A minibinder for a ribbon-helix-helix protein from Azospirillum

The surface this binder covered was a mostly helical face of a ribbon-helix-helix domain-containing protein from Azospirillum. Tyrosines and aliphatic side chains lay among charged residues there, and the site extended onto a loop at the acidic C-terminus. All the structures and outcomes that follow were computed rather than measured, so they are plausible predictions that remain untested.

The target sequence: MAGTGGGKEGPILVCRNVKVSGRRTSLRMEPYIWDSLKEICERERLTLNEICTQIDGRRGEANLTASIRVFIVSYYRTAIGNRGFAEDGPSPILRRALDDAVPLED

The starting binder, 73 residues long: SSPAERKMEALMRELRRLMRELKSLRERRKARLEAGEEDEEIDEAVAAADRAVNAVLARMIEEGFAEFRRLQQ

The predicted pose of the binder on its target:
């Protein structure tokens, strides 16, 4: 980021390289998005690369960063709707979140 | 349902409403571009709707993150 920006300050983005479907890509997202992905990865016992790959495989026309935000929302909505318990392990919440994500159309 | 569940569902309803508005605006912008017309006002309306969608998403993620941690306790 070059010096002090103009009068309008954008969000602070953290850039990380990830491997998605065998390809390296660079994602720039707010820290709270990365925090949420970390928590979900720990719960689901998946790596960041694995979760991003699954999201990429289902995103259709939406870009990957937008799809990640929608996935996180869907994941939390699903987890909260299960009345505070994942029934047994992580896959049912993850699978439903991936299937039910609201698409962000361009 | 729990208070957290109700709040999340209210935010989901707002997200769906905003997504429909954004889709409508994008379709109108596309039609004008195909007619060879550029319209700065519709471009700004699309950008504002997009920011509103992103703001609701951020709110939902913030609320979900906090509740997710609570449920793990």
């Amino acid at each position: 980021m070059a010096g002090t920006g103009g009068g309008k300050e954008g969000p602070i983005l953290v850039c990380r390289n990830v491997k998605v479907s065998g390809r390296r890509t660079s994602l720039r997202m707010e820290p709270y998005i990365w925090d949420s992905l970390k928590e979900i990865c720990e719960r689901e016992r998946l790596t960041l690369n694995e979760i991003c790959t699954q999201i990429d495989g289902r995103r259709g026309e939406a870009n990957l960063t937008a799809s990640i935000r929608v996935f996180i929302v869907s994941y939390y909505r699903t987890a909260i709707g299960n009345r505070g318990f994942a029934e047994d392990g992580p896959s049912p919440i993850l699978r439903r979140a991936l299937d039910d994500a609201v698409p962000l159309e361009d | 349902s729990s208070p957290a569940e109700r709040k999340m569902e209210a935010l989901m309803r707002e997200l769906r409403r905003l997504m429909r508005e954004l889709k409508s605006l994008r379709e109108r912008r596309k039609a004008r571009l195909e007619a060879g017309e550029e319209d700065e006002e519709i471009d700004e309306a699309v950008a504002a709707a997009d920011r509103a969608v992103n703001a609701v998403l951020a709110r939902m993620i913030e609320e979900g993150f906090a509740e997710f941690r609570r449920l793990q306790q």

The binder met this surface with two helices. On helix 1, M8, E9, M12 and R16 gathered around target R77, while M19 and R26 reached L104 and E105 in the target's tail. On helix 2, I61, F65 and F68 covered the patch around target Y32, I72, V73 and Y76. Each variant carried one or more substitutions in the binder and was compared with the current lead, meaning the best design up to that point.

The first variant was E9→L + Q72→F, and the modelled interface deteriorated sharply. Binder E9 had formed a salt bridge with target R77, while Q72, near the end of helix 2, had only grazed target R43. Afterwards the binder could not be placed reliably. Leucine cannot pair with a charge, so the lost bridge was a reasonable suspect, although the two substitutions were not tested separately.

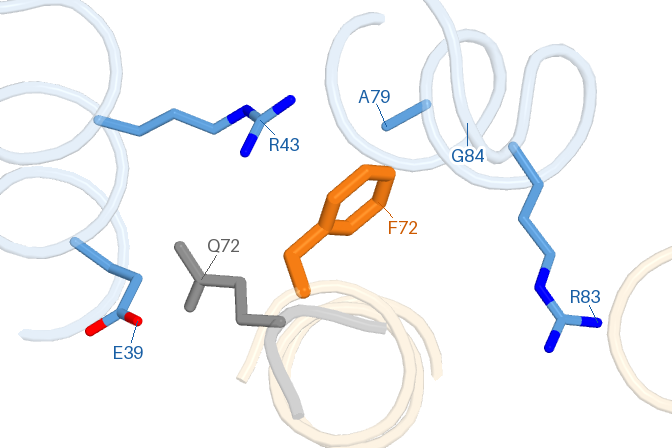
Q72→F near target E39, R43 and A79, with the old side chain in gray, the new one in orange and target residues in blue. The close-ups each come from a single predicted structure, whose polar contacts are dashed; only those that persist from model to model count as bonds in the text.

E5→Q, near the start of helix 1, was predicted to be advantageous. Glutamine rested against target I80 and G81 just as glutamate had, so the contacts did not explain the gain. Possibly a neutral amide was easier than a negative charge to accommodate beside those nonpolar residues. This variant became the current lead.

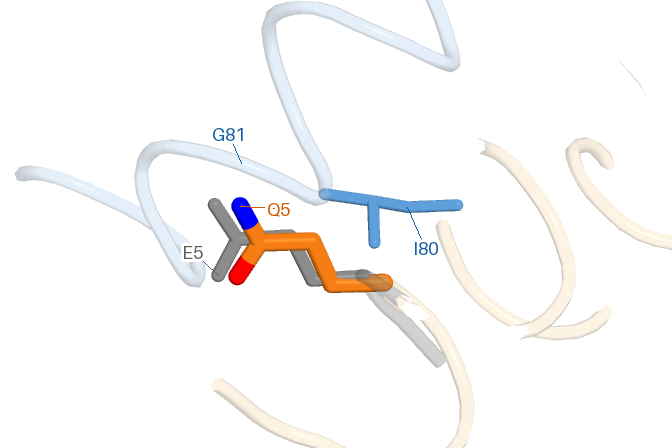
E5→Q beside target I80 and G81.

Next came E9→D + F68→E, expected to be a much weaker binder. In the current lead, E9 had paired with target R77, and F68 had nestled among target E39, R43, Y75, Y76 and A79. The variant had no dependable binding arrangement. Aspartate kept the charge at position 9 but shortened its reach, while glutamate replaced a broad aromatic surface with an acid near target E39. Either change, or both, could have been responsible.

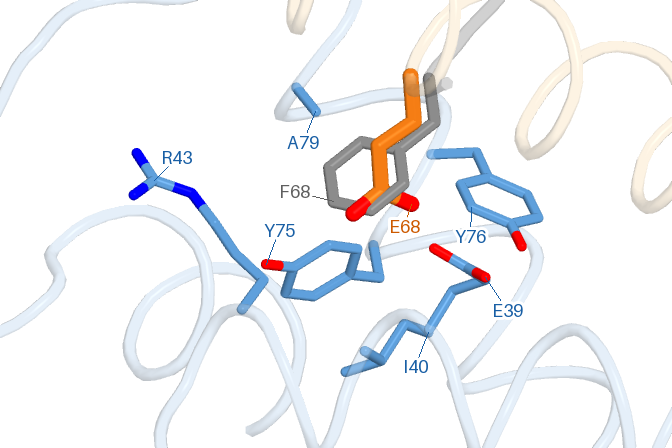
F68→E, overlaid on the earlier design's pose, among target E39, R43, Y75, Y76 and A79.

With S24→P, the modelled interface deteriorated. Neither serine nor proline made a lasting contact with the target from this position in helix 1, but nearby binder R26 lost its contact with target D106. Proline lacks the backbone amide hydrogen that a helix uses for hydrogen bonding, so it may have distorted the segment that presented R26 to the tail.

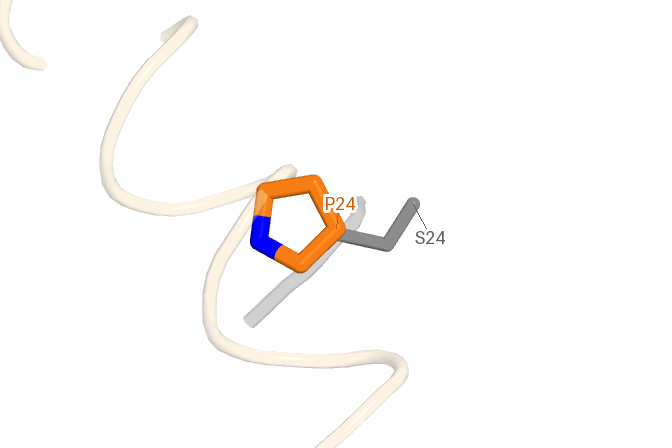
S24→P, with no target residue near enough to be drawn.

R26→Y was predicted to be severely damaging. The binder's arginine had donated a hydrogen bond to the backbone of target E105 and lain against D106; with tyrosine, no convincing complex emerged. A long, flexible, positive side chain probably suited this acidic tail in a way that a neutral ring could not.

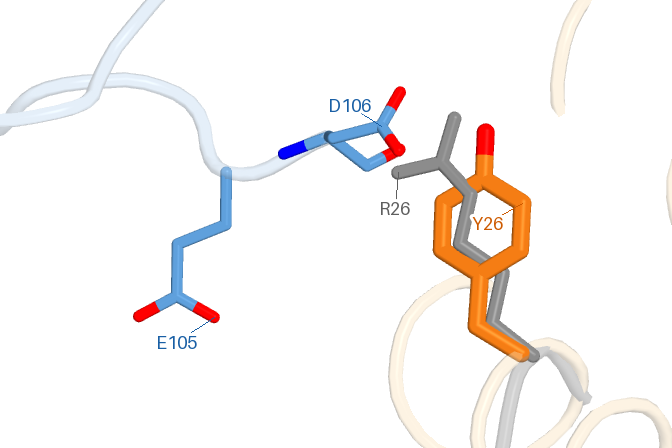
R26→Y, superimposed on the earlier design's pose, beside target E105 and D106.

On helix 2, A66→K + E67→A improved the modelled interface. Position 66 had no persistent partner on the target before or after, and alanine at 67 kept the contact that glutamate had made with target I80. Elsewhere, binder L57 gained a contact with target L104. A methyl group may have suited the isoleucine better than an acid did, or the more positive overall charge may have helped, but neither substitution could be credited alone. Both joined Q5 in the current lead.

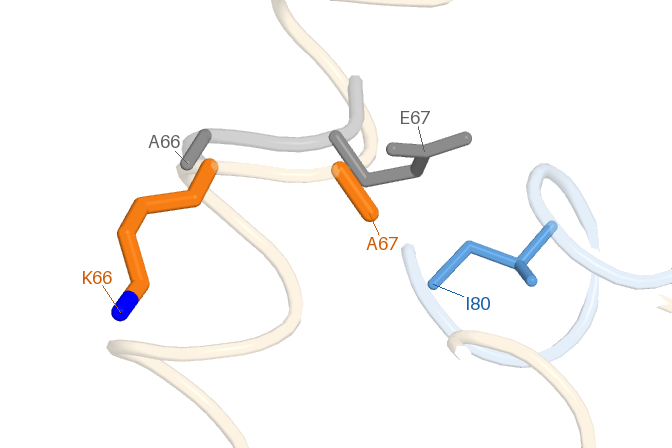
A66→K + E67→A, shown with target I80.

M19→S was predicted to be tolerated, with little change either way. On helix 1, methionine had touched target V102 and L104, whereas the smaller serine reached only L104. Binder L15 also came into contact with that leucine, perhaps making up for the lost nonpolar surface. The current lead kept its methionine.

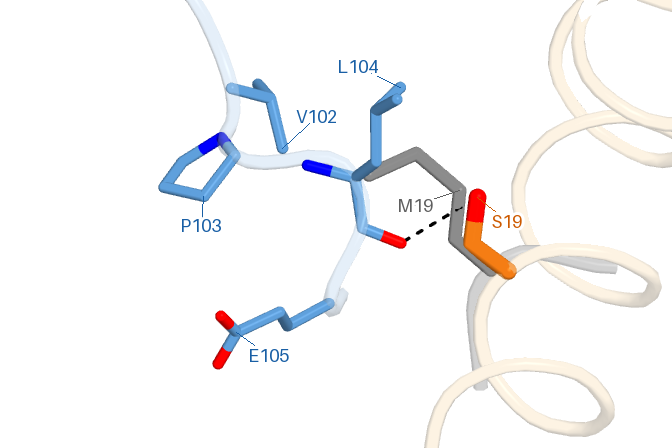
M19→S alongside target V102, P103, L104 and E105.

The A58→F variant was expected to be a weaker binder. Alanine on helix 2 had just brushed target Y32, and phenylalanine lay against target E30 and I33 instead. New contacts evidently did not guarantee a better fit. The bulky ring may have hindered the seating of the helix, and it was not carried forward.

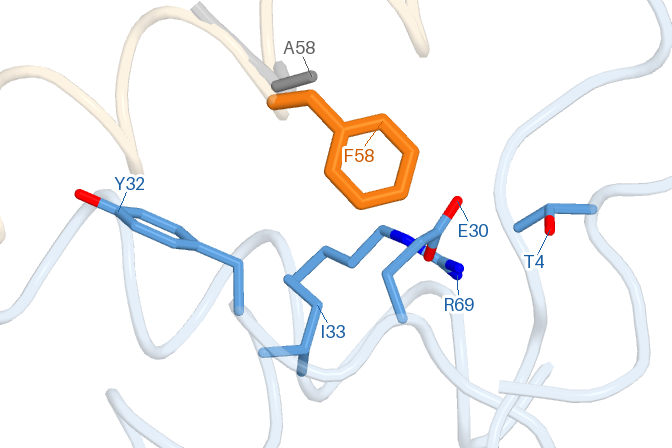
A58→F near target E30, Y32, I33 and R69.

Back on helix 1, R16→D made the modelled interface deteriorate greatly. Binder R16 had sat close to target R77, positive beside positive, so an acid might have seemed a natural replacement. Yet aspartate found no stable partner, and target R77 lost both its contact with binder M8 and its salt bridge with binder E9. A contact gained between binder L57 and target V73 did not compensate. The charge reversal apparently upset the whole arrangement around the target's arginine.

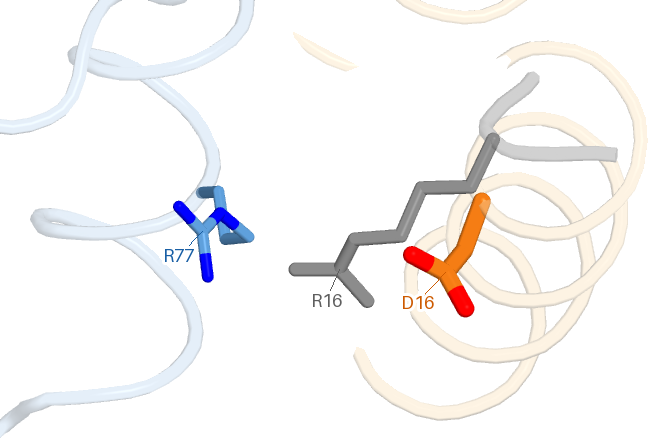
R16→D, shown with target R77.

The pair M8→L + L71→K was predicted to be highly damaging. Binder M8 had leaned on target R77, and L71, at the end of helix 2, had lightly touched target A79 and I80. With both replaced, the binder's position became uncertain. Branched leucine may have fitted the arginine less well than flexible methionine, or lysine may have been unwelcome beside a nonpolar patch; the pair could not distinguish these explanations.

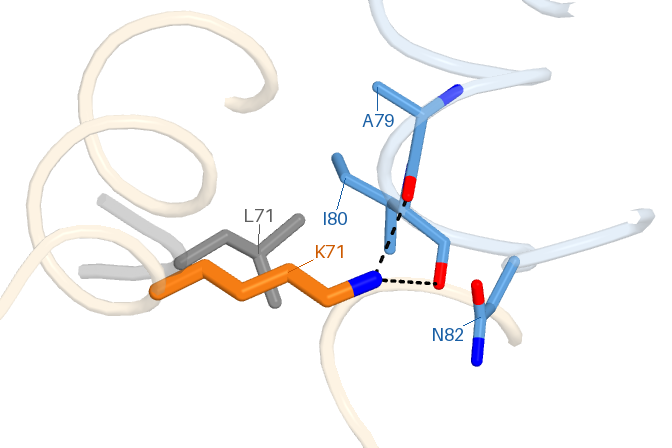
L71→K near target A79, I80 and N82.

I61→R gave what was expected to be a far weaker binder. From helix 2, isoleucine had fitted among target Y32, R69, I72 and V73, and the arginine variant had no trustworthy placement at all. The likely difficulty was putting a long, charged side chain into a largely hydrophobic site that already had an arginine at its edge.

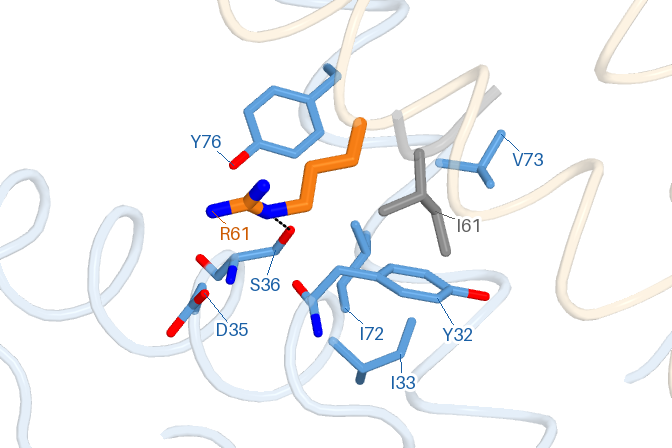
I61→R among target Y32, I33, S36, I72, V73 and Y76.

Q5→H left the modelled interface essentially unchanged. Histidine lay against target I80, as glutamine had in the current lead. Both are polar and largely uncharged, which fitted the idea that removing the acid had mattered more at this position than the exact shape. Glutamine stayed.

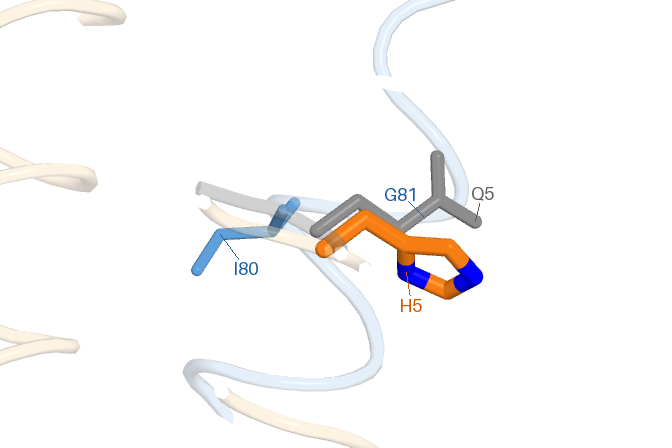
Q5→H beside target I80 and G81.

With E63→F, the modelled interface improved. Glutamate at this helix 2 position had made no consistent contact with the target, and phenylalanine only skimmed target I80. Meanwhile, binder Q5 lost its contact with that isoleucine, and binder L57 lost its contact with target L104. These contacts hardly accounted for the gain, although a less acidic, more hydrophobic neighborhood for target I80 may have contributed. F63 entered the current lead alongside Q5, K66 and A67.

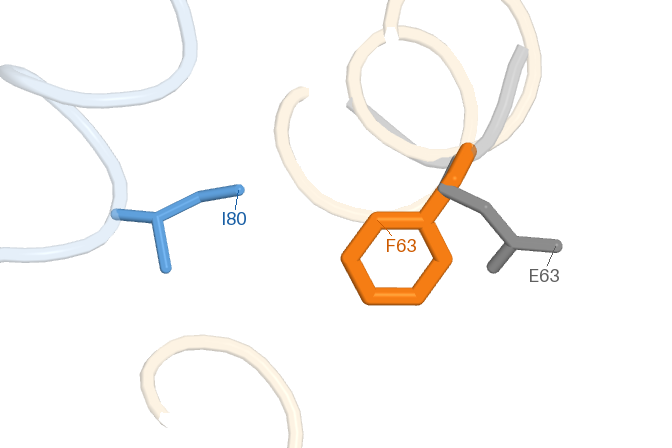
E63→F, shown with target I80.

I61→V was predicted to be very damaging, although it removed just one carbon. Valine still met target Y32 and I72 and added I33, but it no longer reached R69 or V73. Binder L57 also picked up target V70. Taken together with the arginine variant, this suggested that the site needed both hydrophobic character and the reach of isoleucine.

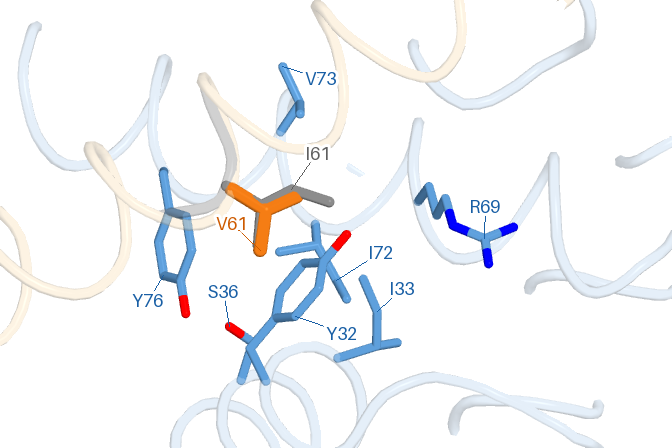
I61→V among target Y32, I33, R69, I72 and V73.

One position along, E62→P caused the modelled interface to deteriorate markedly. Glutamate had made only glancing contact with target Y32. Proline sat more fully against that ring, but the binder shifted on the target. A proline directly after binder I61, and about a turn before F65, probably disturbed the helix that held those side chains in place.

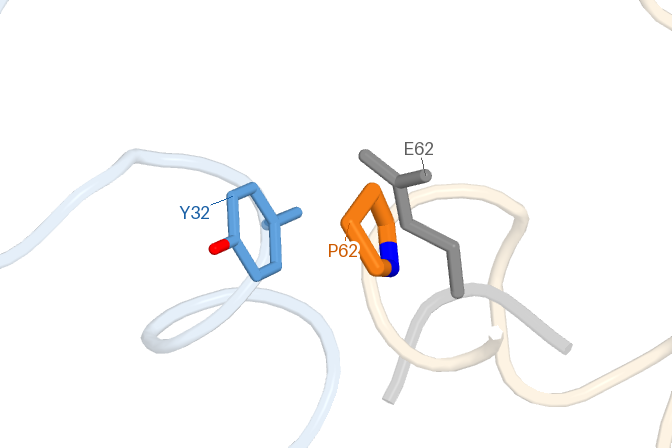
E62→P next to target Y32.

The variant A52→E + V56→Q was expected to bind about as well as the current lead. Neither of these helix 2 positions engaged the target steadily, before or after, which was presumably why they accepted polar side chains. The pair was not retained.

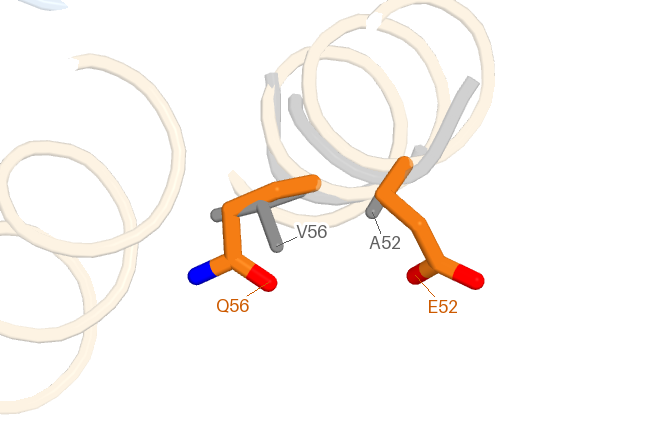
A52→E + V56→Q, with no target residue close enough to show.

For M12→R + E62→A, the predicted effect was severely damaging. Binder M12 had rested on target R77, and E62 had been at the fringe of target Y32; the variant settled into no well-defined complex. Another positive charge beside target R77 could have been repulsive, but a contribution from the alanine could not be excluded.

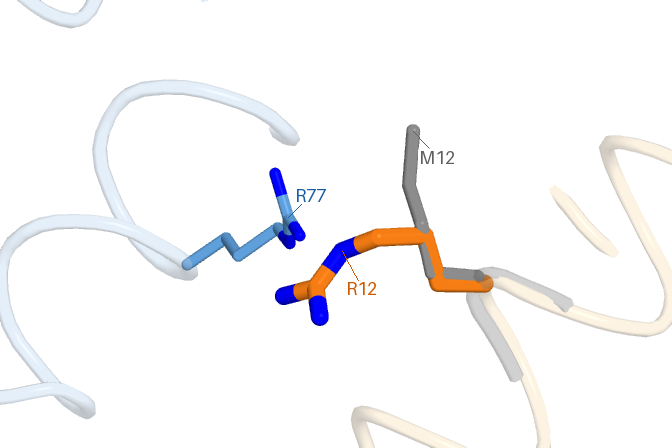
M12→R, placed on the earlier design's pose, beside target R77.

The best design overall therefore carried E5→Q + E63→F + A66→K + E67→A. Its interface was modelled with confidence, and it was expected to be a much stronger binder than the starting design.

The final sequence: SSPAQRKMEALMRELRRLMRELKSLRERRKARLEAGEEDEEIDEAVAAADRAVNAVLARMIEFGFKAFRRLQQ

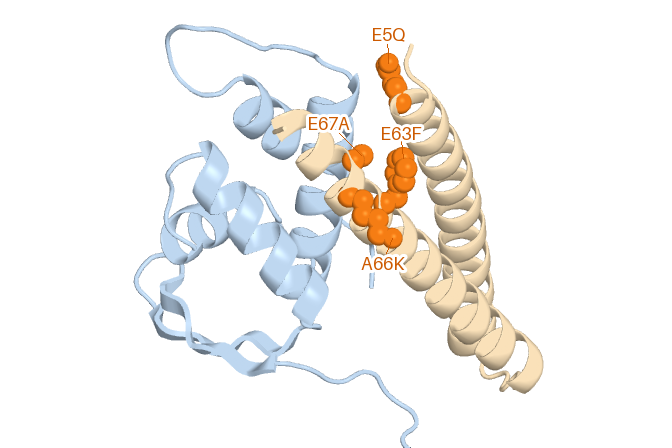
The whole final complex, with the target in pale blue, the binder in pale orange and the side chains that differ from the start as orange spheres.

So what did this target want from a binder? On helix 2, the predictions favored a closely fitted hydrophobic face. The clearest requirement was isoleucine at binder position 61, against target Y32, R69, I72 and V73, where neither valine nor arginine would serve. Beside it, binder M60 covered target V73, and the aromatic rings of binder F65 and F68 lay around target Y76, although none of those three was changed on its own.

On helix 1, the predictions favored keeping the group around target R77: methionines at 8 and 12, a glutamate at 9 for the salt bridge, and arginine rather than aspartate at 16. The evidence for 8, 9 and 12 came only from paired substitutions. They also favored arginine at binder position 26, which in the final design hydrogen-bonded to the backbone of target E105 and formed a salt bridge with D106.

The predicted gains came at the rim near target I80, where every improving variant replaced a binder glutamate, at 5, 63 or 67, with something uncharged. Binder positions 19, 52 and 56 accepted polar side chains. The changes to avoid, by these predictions, were proline within either helix, a bulky ring at 58, and reversing a charge at 16 merely because it looked unfavorable in isolation.